A binder for this site on a YgiT-type zinc finger domain-containing protein faces a mixed chemical problem. The target offers a strand with backbone groups available for pairing, loops bearing hydrophobic side chains, and a helical stretch with both positive and negative charges. A 94-residue minibinder has to accommodate all of these on one surface.

Target sequence: MRCVICGSPDIEHKEVEEEIKVGNDIVIVPAKVKVCMNCGERYYDRETMKMLEEVEDKIEKKQLKFELMGKVLKVAGGDVKIKA

Starting binder sequence: SEKLNKAAVNDMLALLKEFIKTAKTMKDLEEAIEKALKIVLKKHKNIYEIYQIVRENSIAVVLYFPDPRTGGFIGYVFDFWLEGGKYYVKGHKN

All structures and outcomes described here come from computation, and none has been checked by experiment. In the starting design, the binder's first strand pairs with the target through a backbone hydrogen bond from binder Gln52 to target Tyr44. Its second helix lies against target Arg46, while its second and third strands reach the target's N-terminal loop. Every swap is made in the binder, and each variant is compared with the parent sequence, meaning the best design up to that point.

Glu30Lys + Glu31Arg outperforms the starting design in silico. Binder Glu30 sits near the like charge of target Glu53, and Glu31 has no steady partner. After the swaps, Lys30 rests against target Met49 and Arg31 forms salt bridges with target Glu53 and Asp57. Binder Lys27 also pairs with target Asp57, and binder Glu34 meets target Lys50. Replacing repulsion with attraction beside an acidic helix plausibly explains the gain, though neither swap can be credited alone. Both enter the parent sequence.

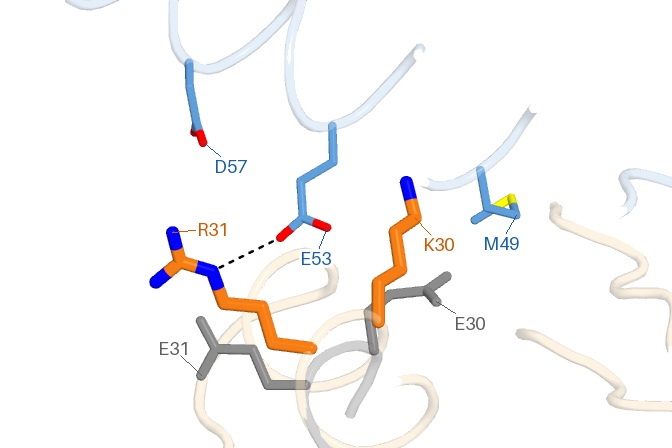
Glu30Lys + Glu31Arg beside target Met49, Glu53 and Asp57, with old side chains in gray, new ones in orange and target residues in blue. Each close-up shows one of several predicted models, with close polar atoms joined by dashes; only those that persist from model to model count as bonds in the text.

Leu41Tyr scores about level with the parent sequence. Leucine lies against target Arg46, whereas tyrosine only grazes it, and a salt bridge from binder Glu34 to target Lys50 disappears. These contacts seem to matter little, and Leu41 stays.

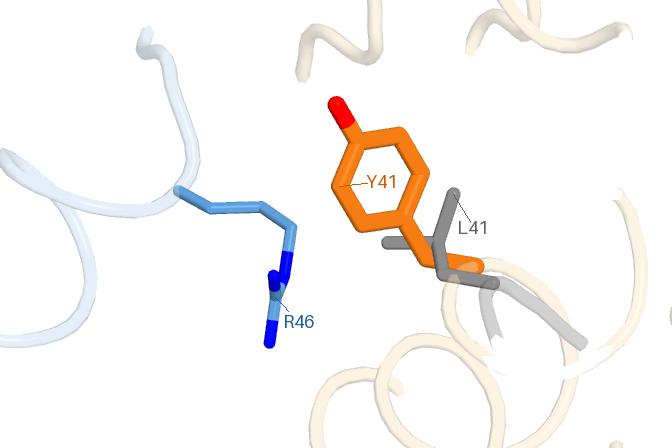
Leu41Tyr next to target Arg46.

Tyr51Leu is predicted to bind far better. On the first strand, tyrosine contacts target Met1, Lys34, Tyr43 and Asp45 and hydrogen-bonds to that lysine. Leucine keeps all four neighbours without the hydrogen bond, while binder Glu34 loses its hold on target Lys50. The contacts alone do not explain so large a gain; perhaps the smaller aliphatic side chain fits with less strain. Leu51 is carried forward.

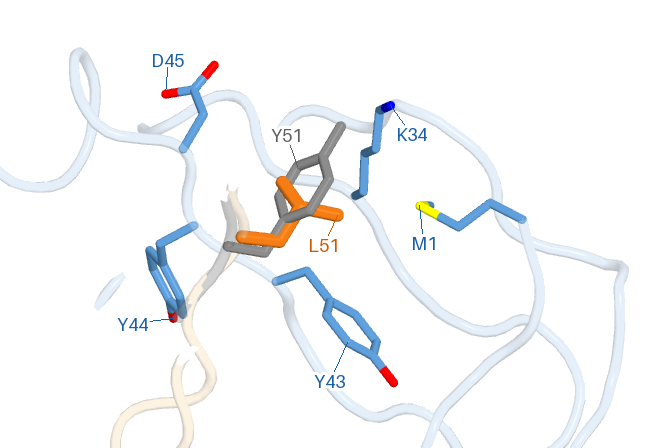
Tyr51Leu among target Met1, Lys34, Tyr43, Tyr44 and Asp45.

Arg31Val + Tyr64Gln is expected to make little difference. Valine gives up the salt bridges to target Glu53 and Asp57. On the second strand, glutamine still touches target Met1 but drops tyrosine's hydrogen bond to the backbone of target Arg2. Binder Asn94 picks up a bond to that backbone, possibly compensating, while binder Val62 loses contact with target Val4. The Arg31 salt bridges appear dispensable in this setting. Neither swap is kept.

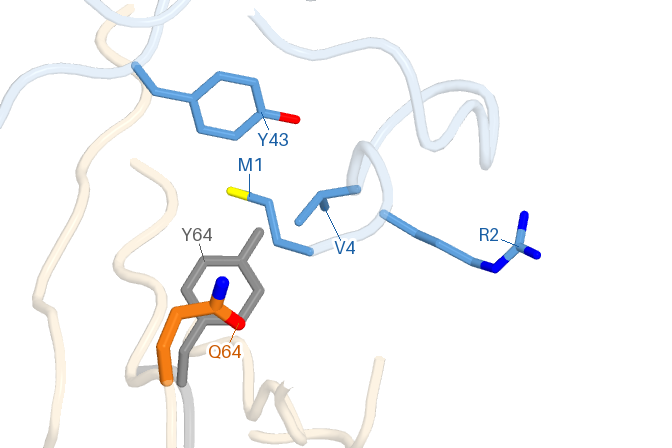
Tyr64Gln with target Met1, Arg2, Val4 and Tyr43.

Ile53Lys scores far below the parent sequence. Both side chains reach from the first strand to target Ile5, Glu41 and Tyr43, so the neighbours are unchanged. The likely cost is placing a charge against a partly hydrophobic patch, with no salt bridge to target Glu41 to repay it. Ile53 stays.

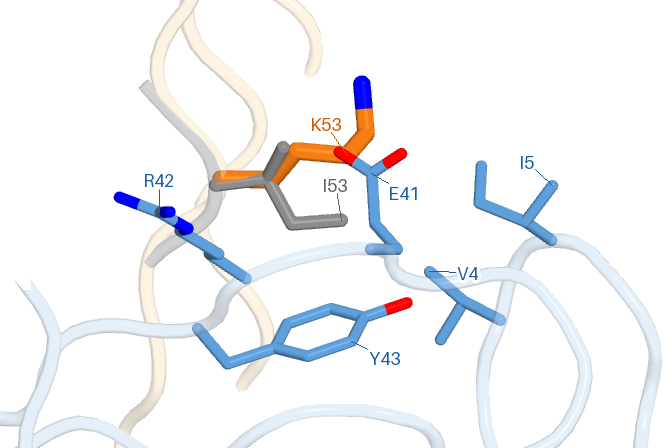
Ile53Lys facing target Val4, Ile5, Glu41, Arg42 and Tyr43.

Gly75Ala is expected to help. Glycine in the third strand makes no lasting contact with the target; alanine just brushes target Val4, and binder Tyr48 gains a contact with target Met1. With so little added directly, part of the benefit may come from steadying the strand, since glycine leaves a backbone unusually flexible. Ala75 joins the parent sequence.

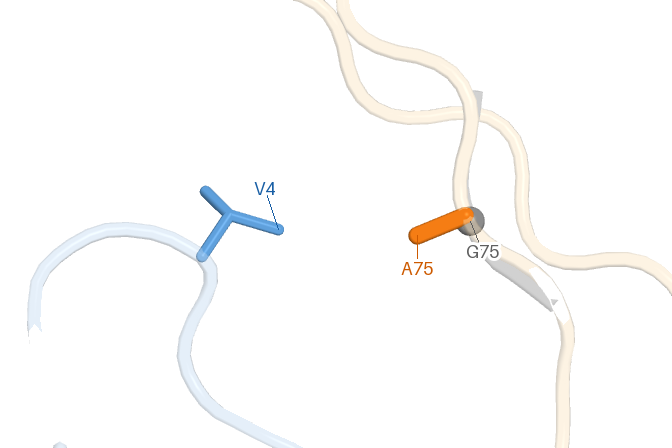
Gly75Ala near target Val4.

Ile50Val leaves predicted binding essentially unchanged. Isoleucine in the first strand presses on target Arg46, while valine, one carbon smaller, only skims target Tyr44, Asp45 and Arg46. The extra carbon seems to contribute little, and the parent sequence keeps Ile50.

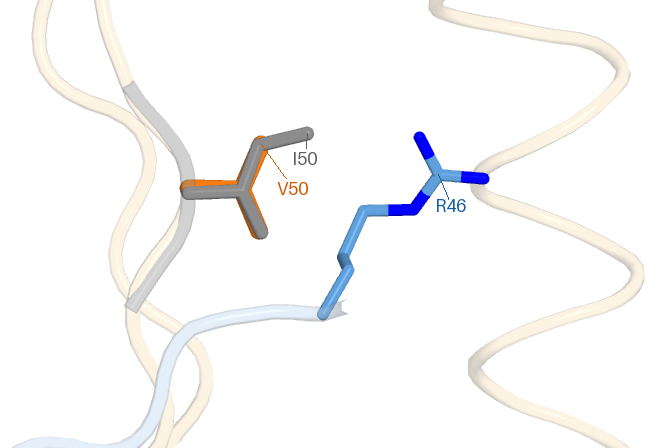
Ile50Val alongside target Arg46.

Arg31Phe + Val54Phe underperforms in silico. Phe31 finds no steady partner in place of arginine's salt bridges to target Glu53 and Asp57, and binder Lys27 loses its bridge to target Glu60. On the first strand, Phe54 contacts target Tyr44, where valine contacts target Met49. Since an earlier variant tolerates losing Arg31, the bulky ring at position 54 is a reasonable suspect, but the effects are not separated. Both swaps are dropped.

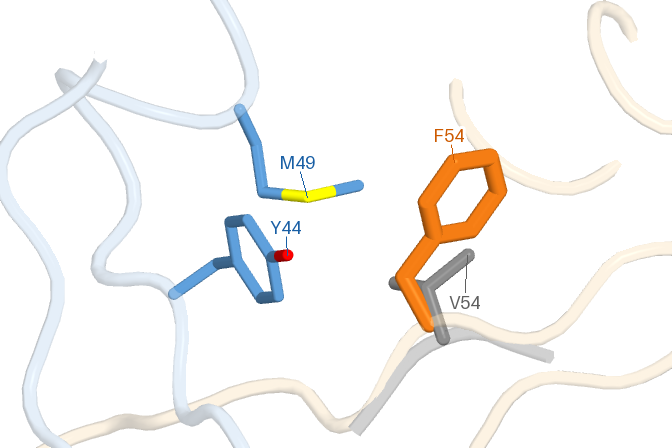
Val54Phe with target Tyr44 and Met49.

Arg31His + Leu41Val ranks alongside the parent sequence. Histidine touches and hydrogen-bonds to target Glu53 in place of arginine's two salt bridges, and valine hardly reaches target Arg46, against which leucine rests. Both helix positions again look tolerant, and the parent sequence is unchanged.

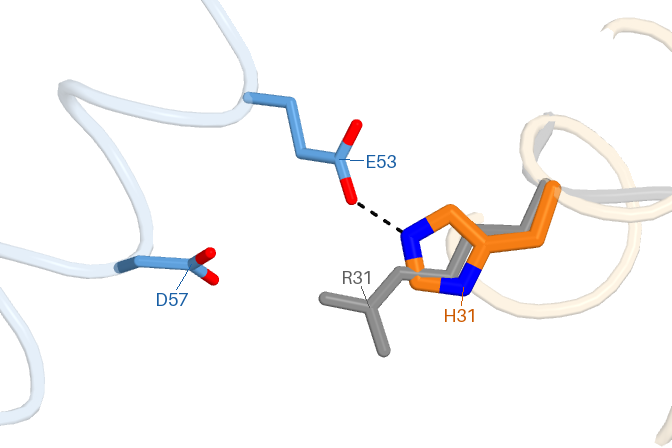
Arg31His opposite target Glu53 and Asp57.

Phe80Ile is neutral in silico. Neither side chain at this third-strand position keeps a contact with the target, which is consistent with the lack of effect. Phe80 remains.

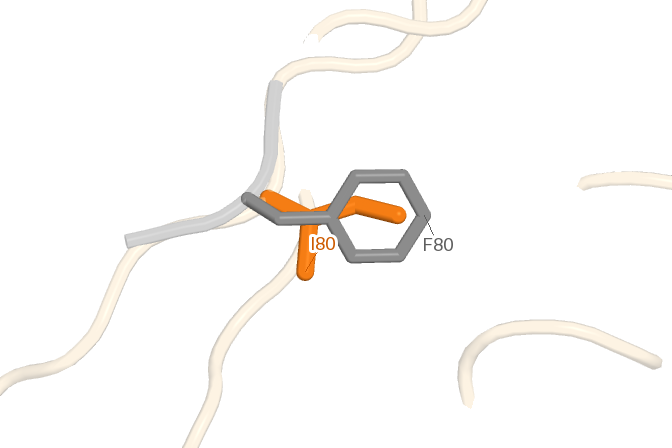
Phe80Ile, with no target residue close enough to be drawn.

Gln52Met is predicted to bind about as well as the parent sequence. The hydrogen bond to target Tyr44 survives, as expected for a bond between backbones, and so does the contact with target Met49. Methionine adds a contact with target Arg46, while binder Arg31 no longer lies closely against target Glu53. The exchange brings no net benefit and is not adopted.

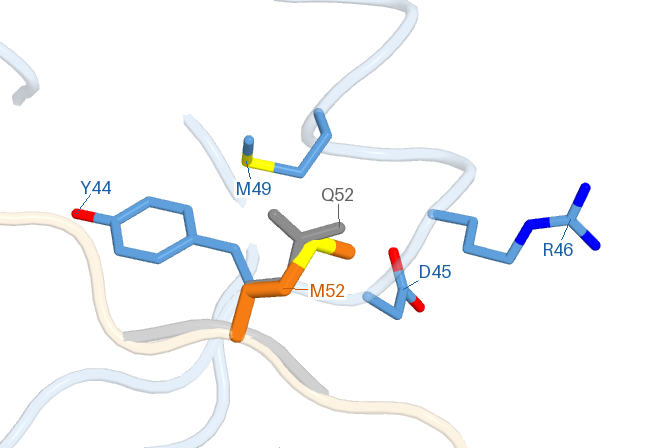
Gln52Met beside target Tyr44, Asp45, Arg46 and Met49.

Ile53Thr is expected to hurt. Threonine retains isoleucine's branched shape and its contacts with target Glu41 and Tyr43, but no longer reaches target Ile5. Taken with the lysine variant, this suggests that the position needs both nonpolar character and enough length to cover the patch. Isoleucine is retained.

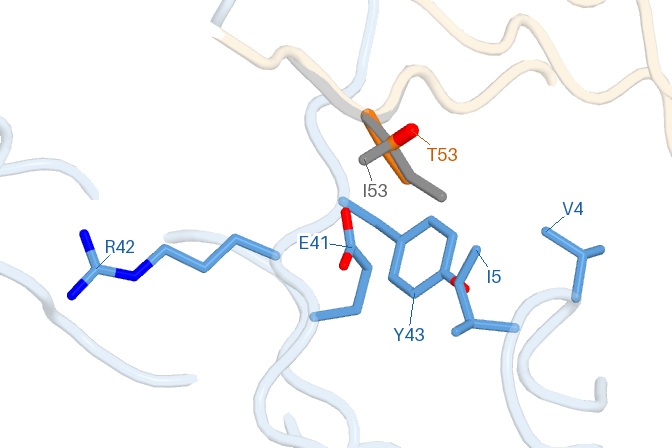
Ile53Thr against target Val4, Ile5, Glu41, Arg42 and Tyr43.

Leu51Met scores below the parent sequence. Methionine keeps leucine's contacts with target Lys34, Tyr43 and Asp45 and adds target Tyr44, but close contact is lost between binder Tyr48 and target Met1, and between binder Arg31 and target Glu53. Compact leucine may suit this space better than either a flexible chain or an aromatic ring. Leu51 stays.

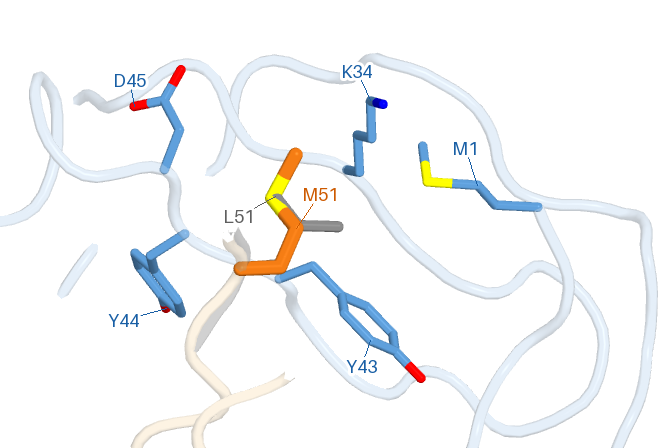
Leu51Met amid target Met1, Lys34, Tyr43, Tyr44 and Asp45.

With Phe73Tyr, the prediction hardly moves. Either ring on the third strand lies against target Met1, and the added hydroxyl finds no new partner on the target. The parent sequence keeps phenylalanine.

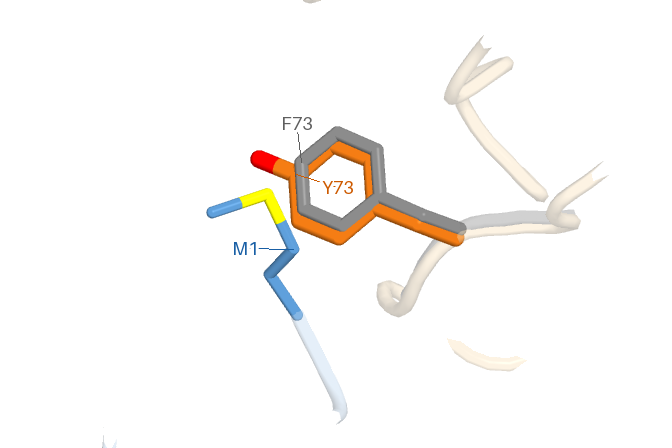
Phe73Tyr next to target Met1.

Ala75Ile performs on a par with the parent sequence. Isoleucine settles against target Arg2 and Val4, where alanine only brushes the latter, and binder Asn94 gains a hydrogen bond to target Arg2. The extra contact brings no advantage, which fits the idea that replacing glycine is what counts here. Ala75 is kept.

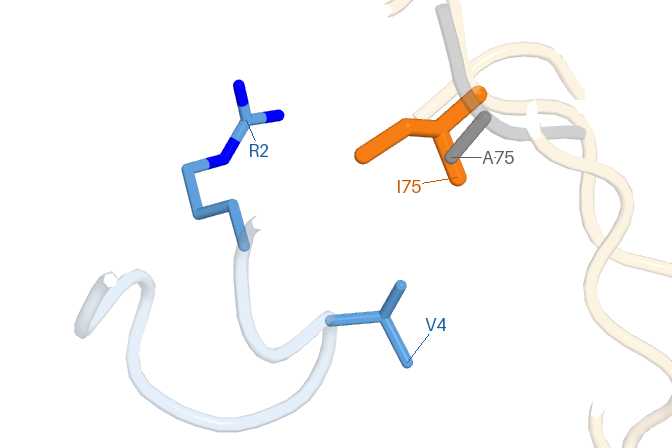
Ala75Ile near target Arg2 and Val4.

Val77Trp is predicted to bind far worse. Both residues touch target Val4 from the third strand, but with tryptophan, binder Tyr48 loses target Met1 and binder Asn94 loses target Val4. The large indole probably crowds the target's N-terminal loop and disturbs the packing around it. Val77 remains.

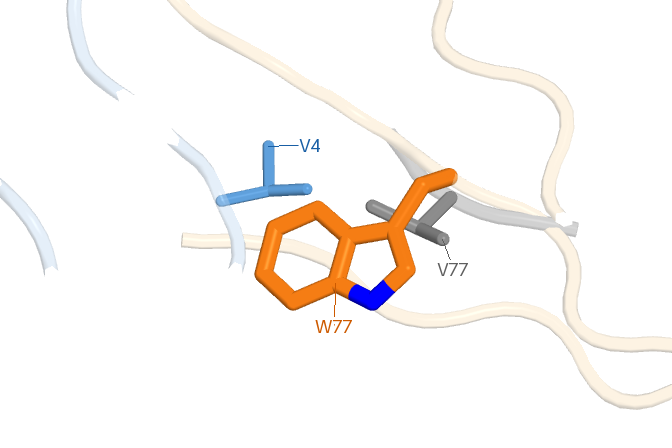
Val77Trp beside target Val4.

Glu49Trp underperforms by a wide margin in silico. Glutamate on the first strand touches target Met1 and forms a salt bridge with target Lys34. The tryptophan variant cannot be placed reliably on the target, so its contacts are unknown. The lost charge pair, the added bulk or both could be responsible. Glu49 stays.

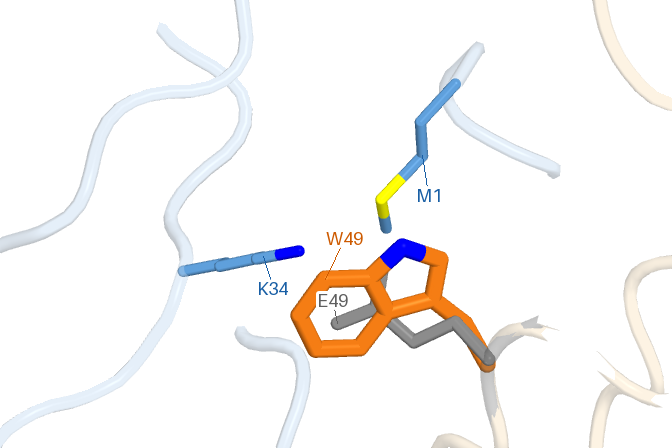
Glu49Trp with target Met1 and Lys34.

The best design overall carries Glu30Lys + Glu31Arg + Tyr51Leu + Gly75Ala. It scores far above the starting design, and its interface is predicted with confidence.

Final binder sequence: SEKLNKAAVNDMLALLKEFIKTAKTMKDLKRAIEKALKIVLKKHKNIYEILQIVRENSIAVVLYFPDPRTGGFIAYVFDFWLEGGKYYVKGHKN

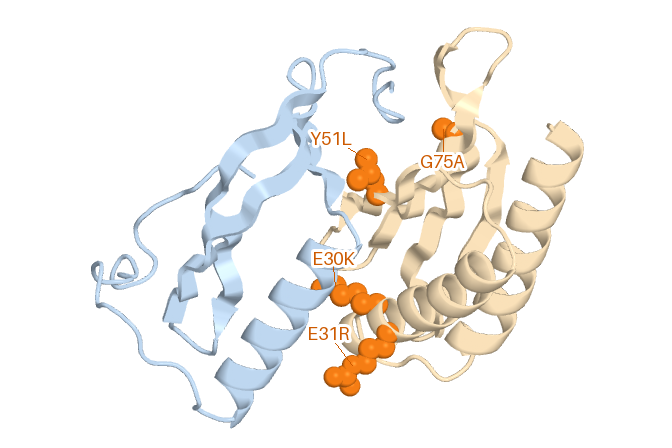
The whole final complex, with the target in pale blue, the binder in pale orange and side chains that differ from the start as orange spheres.

The predictions favor a binder whose first strand pairs with target Tyr44 through the backbone at position 52 and presents closely fitted side chains on either side. Leucine at binder position 51 does better than tyrosine or methionine, and isoleucine at 53, covering target Ile5 and Tyr43, does better than a charged or a smaller polar residue. Glutamate at 49, paired with target Lys34, is strongly preferred to tryptophan, the only alternative tried. Facing target Val4, the binder's third strand does best with a compact valine at 77 and with alanine or isoleucine in place of glycine at 75.

Beside the target's acidic helix, the predictions favor replacing the binder's glutamate pair at 30 and 31 with basic residues, although arginine at 31 does not appear essential. Binder positions 41, 50, 52, 64, 73 and 80 tolerate the swaps tried. The things to avoid are like charges near target Glu53, polar side chains at binder position 53, tryptophan at 49 or 77, and the combination of phenylalanines at 31 and 54.